The site on this SPOR domain-containing protein from Cellvibrionaceae posed a mixed chemical problem. Its helices, strands and loops placed many acidic side chains and a pair of arginines among small hydrophobic patches, so an antibody Fv had to accommodate charge and nonpolar surface side by side. All structures and binding outcomes here came from computational prediction, and none was measured in an experiment.

Target sequence: MQATIVYGFDSAQVASRFLNRVRASDFRGVKASFRQGGTQVRIVYPLAELDGYDSTCADLDELASALDGIEISHQ

Starting Fv: VH: EVQLVESGGGLVQPGGSLRLSCAASGYSITTGSTNWVRQAPGKGLEWVGRINLLAETEQYSGKFKGRFTISADTSKNTAYLQMNSLRAEDTAVYYCARREYINRYNTFVWGQGTLVTVSS VL: DIQMTQSPSSLSASVGDRVTITCRSSQSLSAGDGINYLEWYQQKPGKAPKLLIYKASNLGSGVPSRFSGSGSGTDFTLTISSLQPEDFATYYCFQGLSTPYTFGQGTKVEIK

The two are predicted to dock like this:
Amino acid sequence: MQATIVYGFDSAQVASRFLNRVRASDFRGVKASFRQGGTQVRIVYPLAELDGYDSTCADLDELASALDGIEISHQ
Amino acid sequence: EVQLVESGGGLVQPGGSLRLSCAASGYSITTGSTNWVRQAPGKGLEWVGRINLLAETEQYSGKFKGRFTISADTSKNTAYLQMNSLRAEDTAVYYCARREYINRYNTFVWGQGTLVTVSS
Amino acid sequence: DIQMTQSPSSLSASVGDRVTITCRSSQSLSAGDGINYLEWYQQKPGKAPKLLIYKASNLGSGVPSRFSGSGSGTDFTLTISSLQPEDFATYYCFQGLSTPYTFGQGTKVEIK
Repeated sequence: MQATIVYGFDSAQVASRFLNRVRASDFRGVKASFRQGGTQVRIVYPLAELDGYDSTCADLDELASALDGIEISHQ
Repeated sequence: EVQLVESGGGLVQPGGSLRLSCAASGYSITTGSTNWVRQAPGKGLEWVGRINLLAETEQYSGKFKGRFTISADTSKNTAYLQMNSLRAEDTAVYYCARREYINRYNTFVWGQGTLVTVSS
Repeated sequence: DIQMTQSPSSLSASVGDRVTITCRSSQSLSAGDGINYLEWYQQKPGKAPKLLIYKASNLGSGVPSRFSGSGSGTDFTLTISSLQPEDFATYYCFQGLSTPYTFGQGTKVEIK
């Protein structure tokens, strides 16, 4: 029912910028928290029930990539 | 169409300074990182550094010991490489390159390069 | 820092030959979802590098299907299935996982 992605960034400041932009964006039901001394951001978001394109993941990946972020894990 | 055009290369004496420009078109330099990569004659590719205006970060290869500085002017959509205390071994073609987001991944799109020659 | 080592440094081959170039990284380039932050670039004399392969195995736009990439983690391979005269070039692997970004030393391919 939920997906979890962790993104890593160059610094806690960049991670904070990512999180702020996620919060300012129109993501539905997204919860975000810092990890690993503030350089990682954990995103928990609802999945549609099985199947279909995960547009939330795609949009998060594009934003993270624009900030030179790297996907650490995805469940 | 995404394009990058380097300029400002030329002949300079050892110990001198030179500023290279990377004029971008077809995208905003605020949407991702701009990188500088150099190649000495007959040698391989060497990453110099990057600037990311969205992240407000700069990263450099330690090889240059703070002699090189990357900056940008968003009003001109142009990135710069300021090179100081130049040495003969800095002679190279300097490329600017953008990491372009395609298919959930970033890859380089390159300019044509500008030659810097450091010689007396 | 992640070091990238290519092999061989140069090779000569005939048109139609299968050519294999290897790249080894000093650290794993694998990250979440099995993504490998490994790219291959082709560079002809006097030209900027051109993307061939990204994510270790994905073909770049407009790149001929005779080029393919494989491998994961620390060991990667670029293959040219049937070498053509226009494939005379130097090939570089590249890691985009962490700064400082690094290239392999290059492999020069000469056609007999």

Residues were numbered sequentially along each chain, without an antibody numbering scheme.

## Mutant 1

With heavy-chain serine 33 to threonine and arginine 104 to lysine in place, predicted binding was far weaker than for the starting design. Ser33 had hydrogen-bonded to target Asp68, and Arg104 had formed a salt bridge with target Asp61. Both substitutions were conservative, yet the mutant could not be placed reliably on the target, which left the cause unresolved.

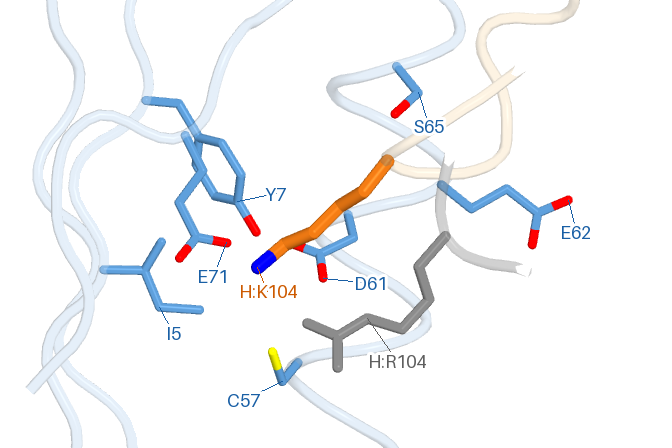
Heavy-chain arginine 104 to lysine, overlaid on the earlier pose near target Asp61 and Glu71, with the old side chain gray, the new one orange and target residues blue. Each close-up shows one of several predicted models, with close polar atoms joined by dashes; some don't hold up in repeat predictions, and the text doesn't count them.

## Mutant 2

The mutant with heavy-chain leucine 54 to aspartate and light-chain tyrosine 37 to arginine was expected to bind about as well as the starting design. Leu54 had rested against target Arg21, Ala66 and Leu67. Aspartate kept the Leu67 contact and paired with Arg21, perhaps trading packing for charge attraction. Light-chain Arg37 lay against target Ile70, as tyrosine had.

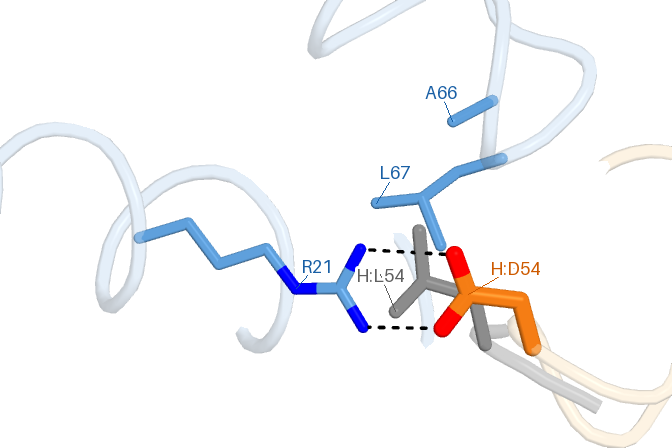
Heavy-chain leucine 54 to aspartate, with target Arg21, Ala66 and Leu67.

## Mutant 3

With heavy-chain serine 33 to threonine and tyrosine 101 to phenylalanine introduced, predicted affinity fell. Phenylalanine preserved the ring's contacts with target Asp61, Glu62 and Ser65, whereas threonine lost the hydrogen bond to target Asp68. That made position 33 the likelier cause, possibly because the added methyl group misdirected the hydroxyl.

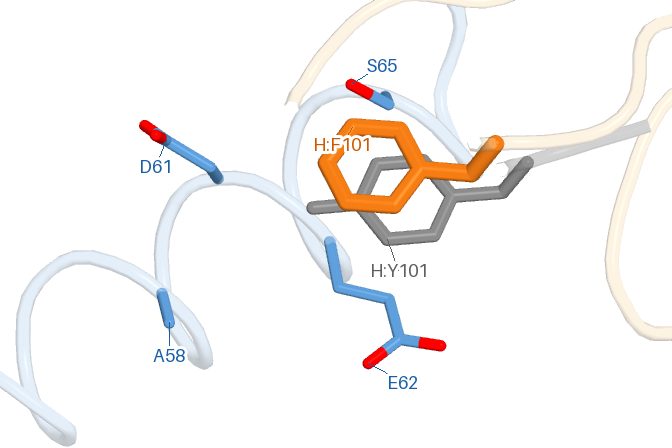
Heavy-chain tyrosine 101 to phenylalanine, with target Asp61, Glu62 and Ser65.

## Mutant 4

With light-chain alanine 31 to valine and alanine 56 to glycine, computed binding came out stronger than for the starting design. Ala31 had only grazed target Ile70 and Glu71, while the larger valine reached target Ile72, a natural hydrophobic partner. A close like-charge approach between light-chain Asp33 and target Glu71 also disappeared. Position 56 made no lasting contact in either form. Both substitutions were carried forward in the best design so far.

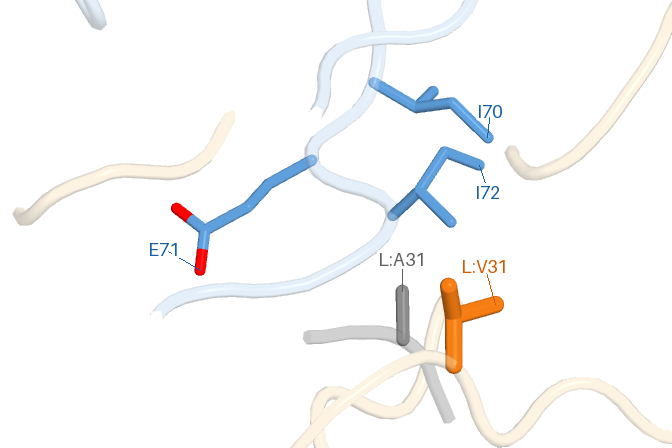
Light-chain alanine 31 to valine, with target Ile70, Glu71 and Ile72.

## Mutant 5

Heavy-chain arginine 50 was changed to leucine, and the predicted outcome was a decline from the best design so far. In CDR-H2, this arginine had formed salt bridges with both target Asp10 and Asp68. The shorter, uncharged leucine hardly reached Asp68, suggesting that these two carboxylates needed a long, positive partner.

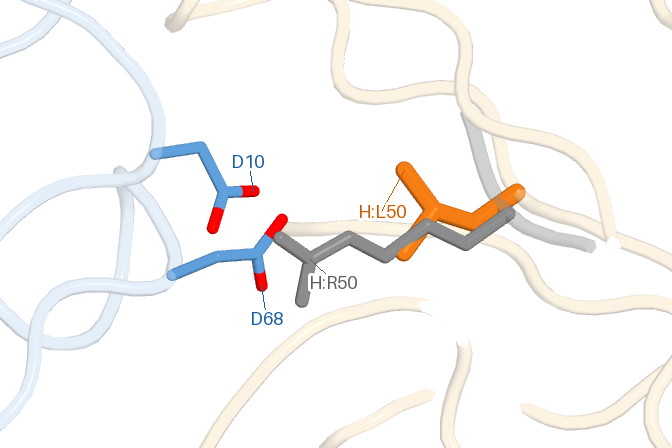
Heavy-chain arginine 50 to leucine, with target Asp10 and Asp68.

## Mutant 6

The modelled effect of heavy-chain asparagine 106 to glutamate and light-chain tyrosine 37 to valine was a reduction in binding. Glutamate replaced a hydrogen bond to the backbone of target Ser65 with one to its side chain, but brought negative charge to an acidic surface. Valine lost the tyrosine's packing against target Ile70 and its hydrogen bond to the Glu71 backbone. Heavy-chain Arg104 also lost the bonds it had by then formed with target Glu71 and His74.

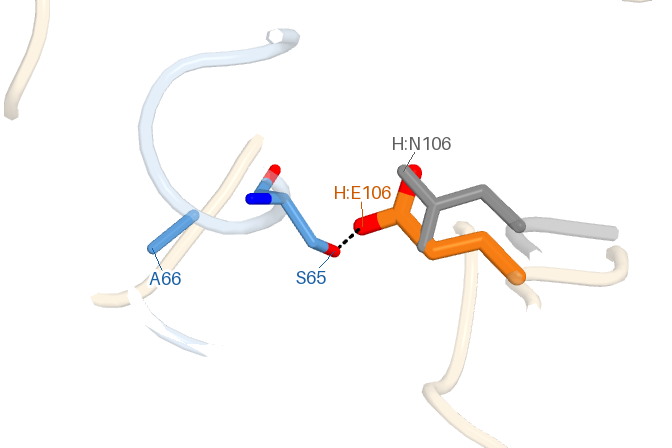
Heavy-chain asparagine 106 to glutamate, with target Ser65 and Ala66.

## Mutant 7

With light-chain valine 31 to alanine and serine 98 to lysine in place, predicted binding was weaker than for the best design so far. Alanine gave up most of the contact with target Ile72, and light-chain Asp33 again crowded target Glu71. Heavy-chain Arg104 lost its hydrogen bond to target His74. Position 98 stayed off the target, although an indirect effect remained possible.

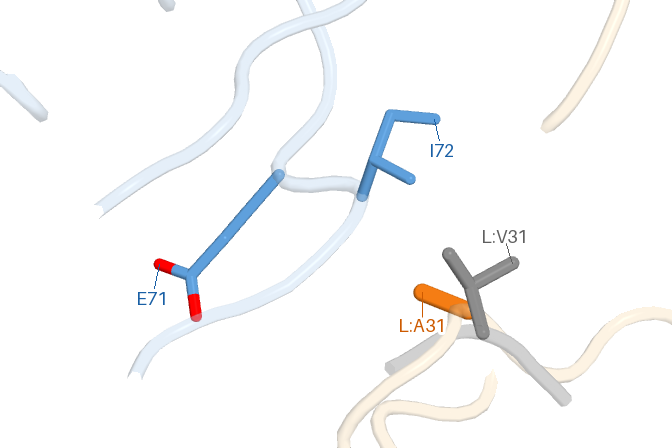
Light-chain valine 31 to alanine, with target Glu71 and Ile72.

## Mutant 8

The mutant with heavy-chain glutamate 56 to tryptophan and threonine 57 to leucine was expected to bind far less tightly than the best design so far. Tryptophan still lay against target Arg17 but could not replace the glutamate's salt bridge. Position 57 had only marginal contacts before and after, so the lost charge pair was the more evident explanation.

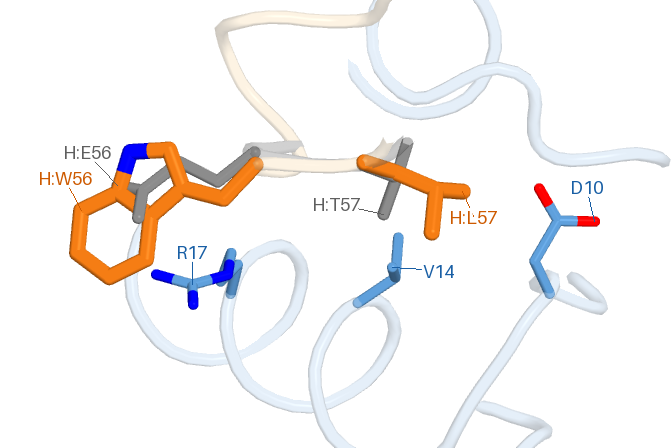
Heavy-chain glutamate 56 to tryptophan and threonine 57 to leucine, with target Asp10, Val14 and Arg17.

## Mutant 9

With heavy-chain asparagine 52 to threonine and threonine 57 to proline introduced, predicted affinity fell sharply. Asn52 had hydrogen-bonded to both target Asp68 and the Ala66 backbone, while Thr57 had only brushed target Asp10 and Val14. No dependable binding pose emerged. Threonine may have been too short for the amide's two bonds, or proline may have distorted CDR-H2.

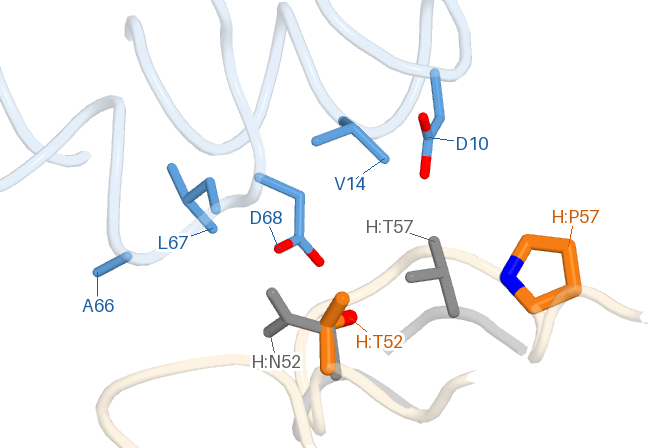
Heavy-chain asparagine 52 to threonine and threonine 57 to proline, overlaid on the earlier pose near target Asp10, Val14, Ala66 and Asp68.

## Mutant 10

With heavy-chain tyrosine 101 to lysine and light-chain valine 31 to alanine, computed binding came out about equal to the best design so far. Lysine only skimmed target Asp61, Glu62 and Ser65, though attraction to this acidic helix may have offset the lost ring packing. Light-chain Ala31 maintained contact with target Ile72 this time, so valine was not always necessary there.

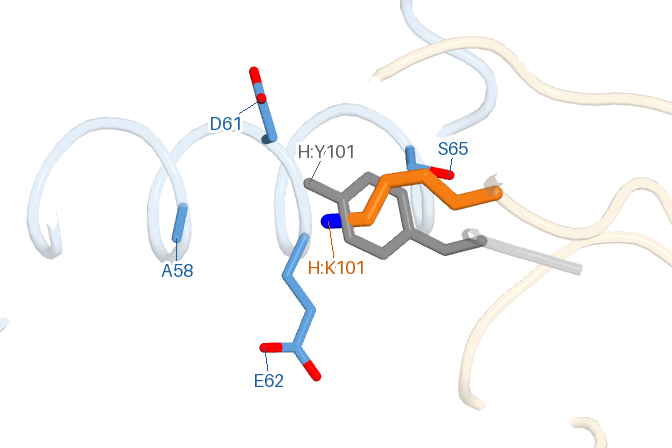
Heavy-chain tyrosine 101 to lysine, with target Asp61, Glu62 and Ser65.

## Mutant 11

Heavy-chain tyrosine 101 was changed to aspartate, and the predicted outcome was a decline. The ring's packing against target Asp61, Glu62 and Ser65 shrank to a faint contact with Ser65. Since lysine had also packed poorly without a net penalty, repulsion from the two target carboxylates probably contributed.

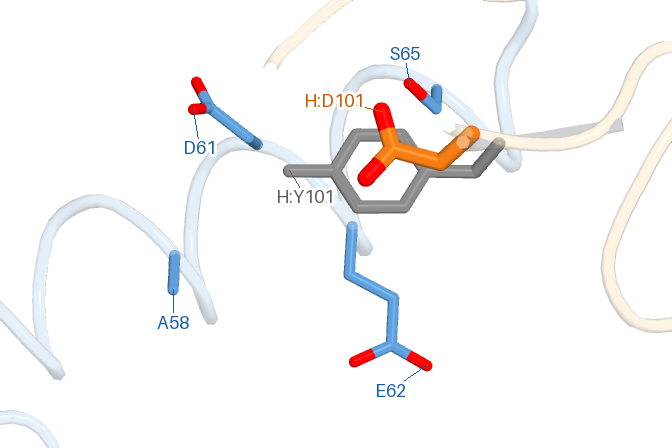
Heavy-chain tyrosine 101 to aspartate, with target Asp61, Glu62 and Ser65.

## Mutant 12

The modelled effect of heavy-chain leucine 54 to isoleucine and asparagine 106 to methionine on binding was neutral. Isoleucine retained target Arg21 and Leu67 but lost Ala66, and methionine leaned on target Ser65 in place of a hydrogen bond. Heavy-chain Tyr101 exchanged some packing for a hydrogen bond to target Asp61, and Arg104 gained packing against target Cys57 and His74. Gains and losses apparently balanced.

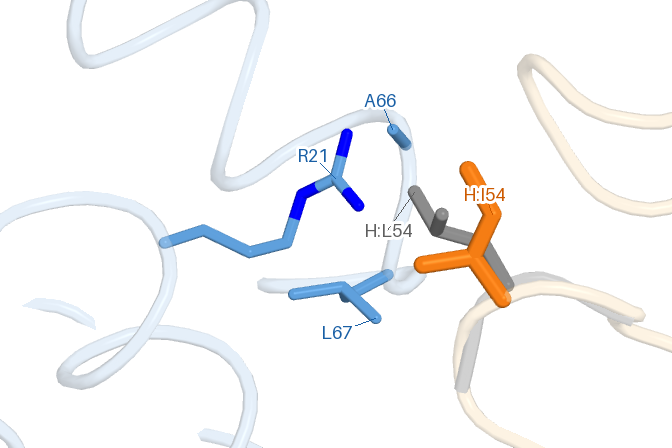
Heavy-chain leucine 54 to isoleucine, with target Arg21, Ala66 and Leu67.

## Mutant 13

With heavy-chain alanine 55 to tyrosine in place, predicted binding was far weaker than for the best design so far. The alanine had nestled against target Val14 and Leu67 while its backbone hydrogen-bonded to target Arg17. The mutant yielded no trustworthy pose, most likely because a space suited to a methyl group could not hold an aromatic ring.

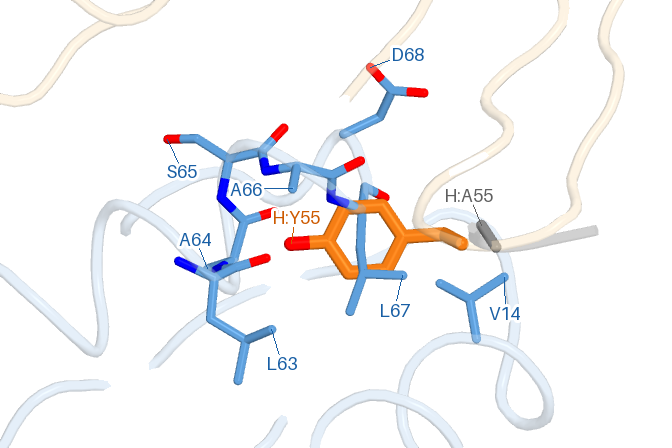
Heavy-chain alanine 55 to tyrosine, overlaid on the earlier pose near target Val14 and Leu67.

## Mutant 14

The mutant with heavy-chain arginine 104 to proline and light-chain tyrosine 37 to glycine was expected to bind less tightly than the best design so far. Proline forfeited salt bridges with target Asp61 and Glu71 and a hydrogen bond to His74. Glycine lost the contacts with target Ile70 and the Glu71 backbone. Either loss could have accounted for the result.

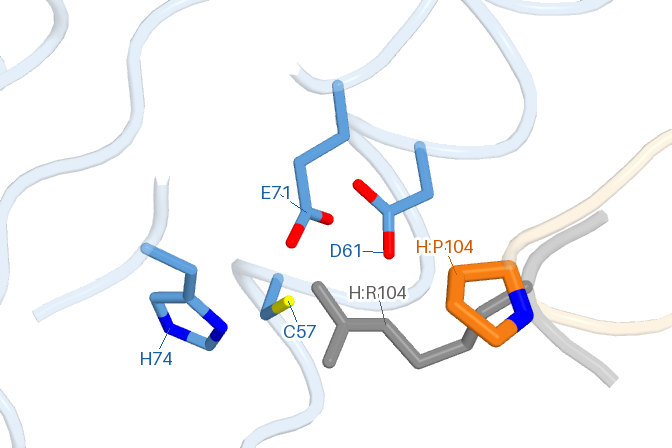
Heavy-chain arginine 104 to proline, with target Cys57, Asp61, Glu71 and His74.

## Mutant 15

With heavy-chain threonine 31 to proline and asparagine 106 to isoleucine introduced, predicted affinity dropped steeply. The Fv adopted a different pose, in which position 31 left the edge of target Ala66 to lie against Asp59. Isoleucine lost the hydrogen bond to the target Ser65 backbone. Methionine had been tolerated without that bond, so proline's rigidity or isoleucine's branching seemed a likelier cause.

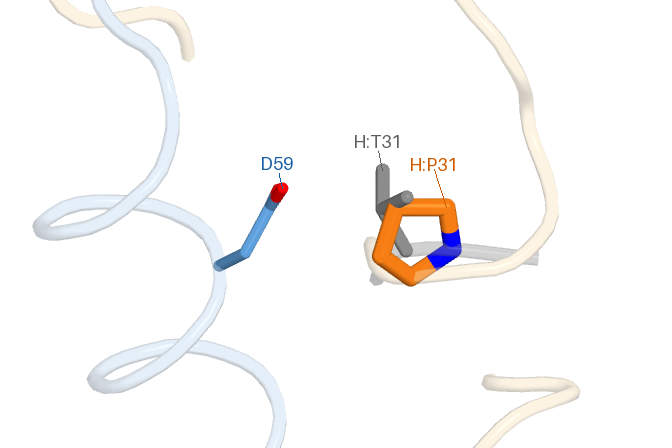
Heavy-chain threonine 31 to proline near target Asp59, with the earlier binder overlaid on the new pose.

## Mutant 16

With heavy-chain threonine 31 to phenylalanine and light-chain threonine 99 to valine, computed binding came out stronger than for the best design so far. Like threonine, Phe31 only grazed target Ala66, and light-chain position 99 stayed off the target, so their own contacts explained little. Nearby, heavy-chain Gly32 gained a backbone-to-backbone hydrogen bond with Ala66, and Asn52 settled against target Asp68. Heavy-chain Tyr101 gained a hydrogen bond to target Asp61 but left Glu62 and Ser65, and Asn106 lost its bond to the Ser65 backbone. The loops may have seated better overall, and both substitutions were kept.

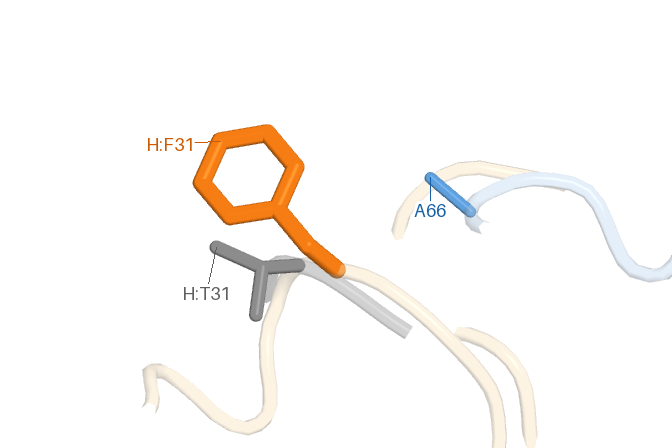
Heavy-chain threonine 31 to phenylalanine, with target Ala66.

## Mutant 17

Heavy-chain tyrosine 101 was changed to leucine, and the predicted outcome was an improvement on the best design so far. Tyrosine had packed against and hydrogen-bonded to target Asp61. Leucine gave up that bond but contacted both Asp61 and Glu62, suggesting that fit against their carbon atoms mattered more than the hydroxyl. This substitution was also kept.

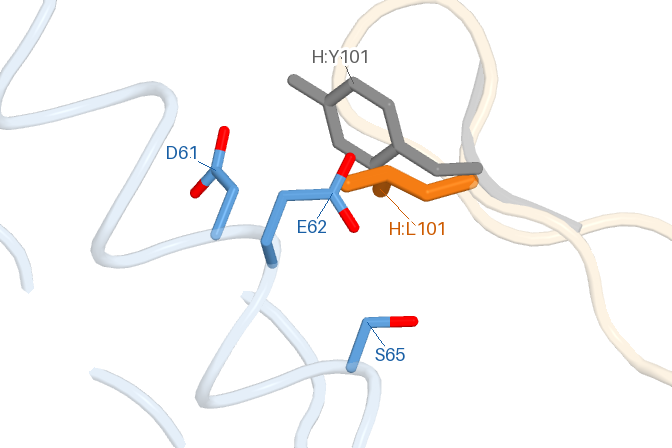
Heavy-chain tyrosine 101 to leucine, with target Asp61, Glu62 and Ser65.

## Mutant 18

The modelled effect of heavy-chain leucine 101 to proline and light-chain aspartate 33 to asparagine was a reduction in binding. Proline lost the packing against target Asp61 and Glu62, and heavy-chain Arg104 lost contact with target Cys57. Light-chain Asn33 hydrogen-bonded to the backbone and side chain of target Glu71, where aspartate had made only glancing contacts nearby. Any benefit was apparently outweighed by the losses in CDR-H3.

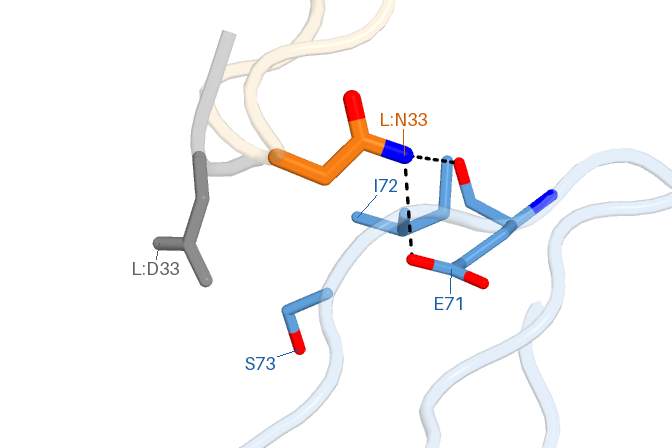
Light-chain aspartate 33 to asparagine near target Glu71, Ile72 and Ser73, with the earlier binder overlaid on the new pose.

## What the predictions favored

Mutant 17 was the best design overall, with a confidently modelled interface and far stronger predicted binding than the start. It carried heavy-chain Phe31 and Leu101 and light-chain Val31, Gly56 and Val99.

Final Fv: VH: EVQLVESGGGLVQPGGSLRLSCAASGYSITFGSTNWVRQAPGKGLEWVGRINLLAETEQYSGKFKGRFTISADTSKNTAYLQMNSLRAEDTAVYYCARRELINRYNTFVWGQGTLVTVSS VL: DIQMTQSPSSLSASVGDRVTITCRSSQSLSVGDGINYLEWYQQKPGKAPKLLIYKGSNLGSGVPSRFSGSGSGTDFTLTISSLQPEDFATYYCFQGLSVPYTFGQGTKVEIK

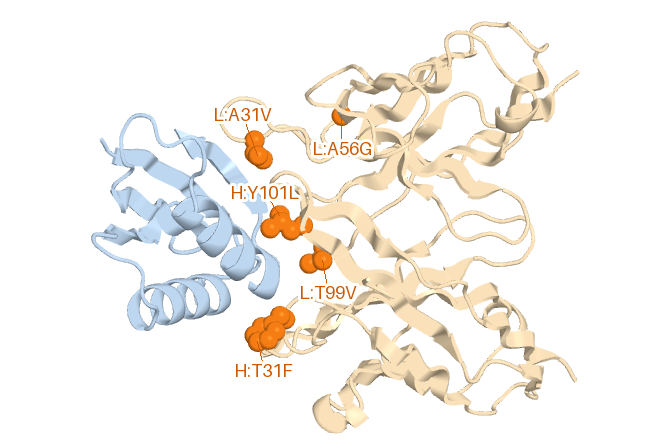
The final complex, with the target pale blue, the binder pale orange and side chains that differ from the start as orange spheres.

The predictions favored matching the target's charges: heavy-chain Arg50 for Asp10 and Asp68, Arg104 for Asp61 and Glu71, and Glu56 for Arg17. They also favored keeping the small hydrogen-bonding heavy-chain Ser33 and Asn52 around target Asp68. Of these positions, only Arg50 was tested alone.

Elsewhere they favored a close fit: a tiny side chain at heavy-chain 55 against target Val14 and Leu67, and leucine at heavy-chain 101 against Asp61 and Glu62. Paired substitutions gave less certain support to heavy-chain Phe31, which lay on target Ala66 in the final model, light-chain Val31 at target Ile72, and a long side chain at light-chain 37 over target Ile70. Heavy-chain 54 accepted either an aliphatic or an acidic residue.

The predictions argued against bulk at heavy-chain 55, negative charge at heavy-chain 101 and the removal of salt bridges. Every mutant that put proline into a heavy-chain loop also fared worse, though each carried a second substitution.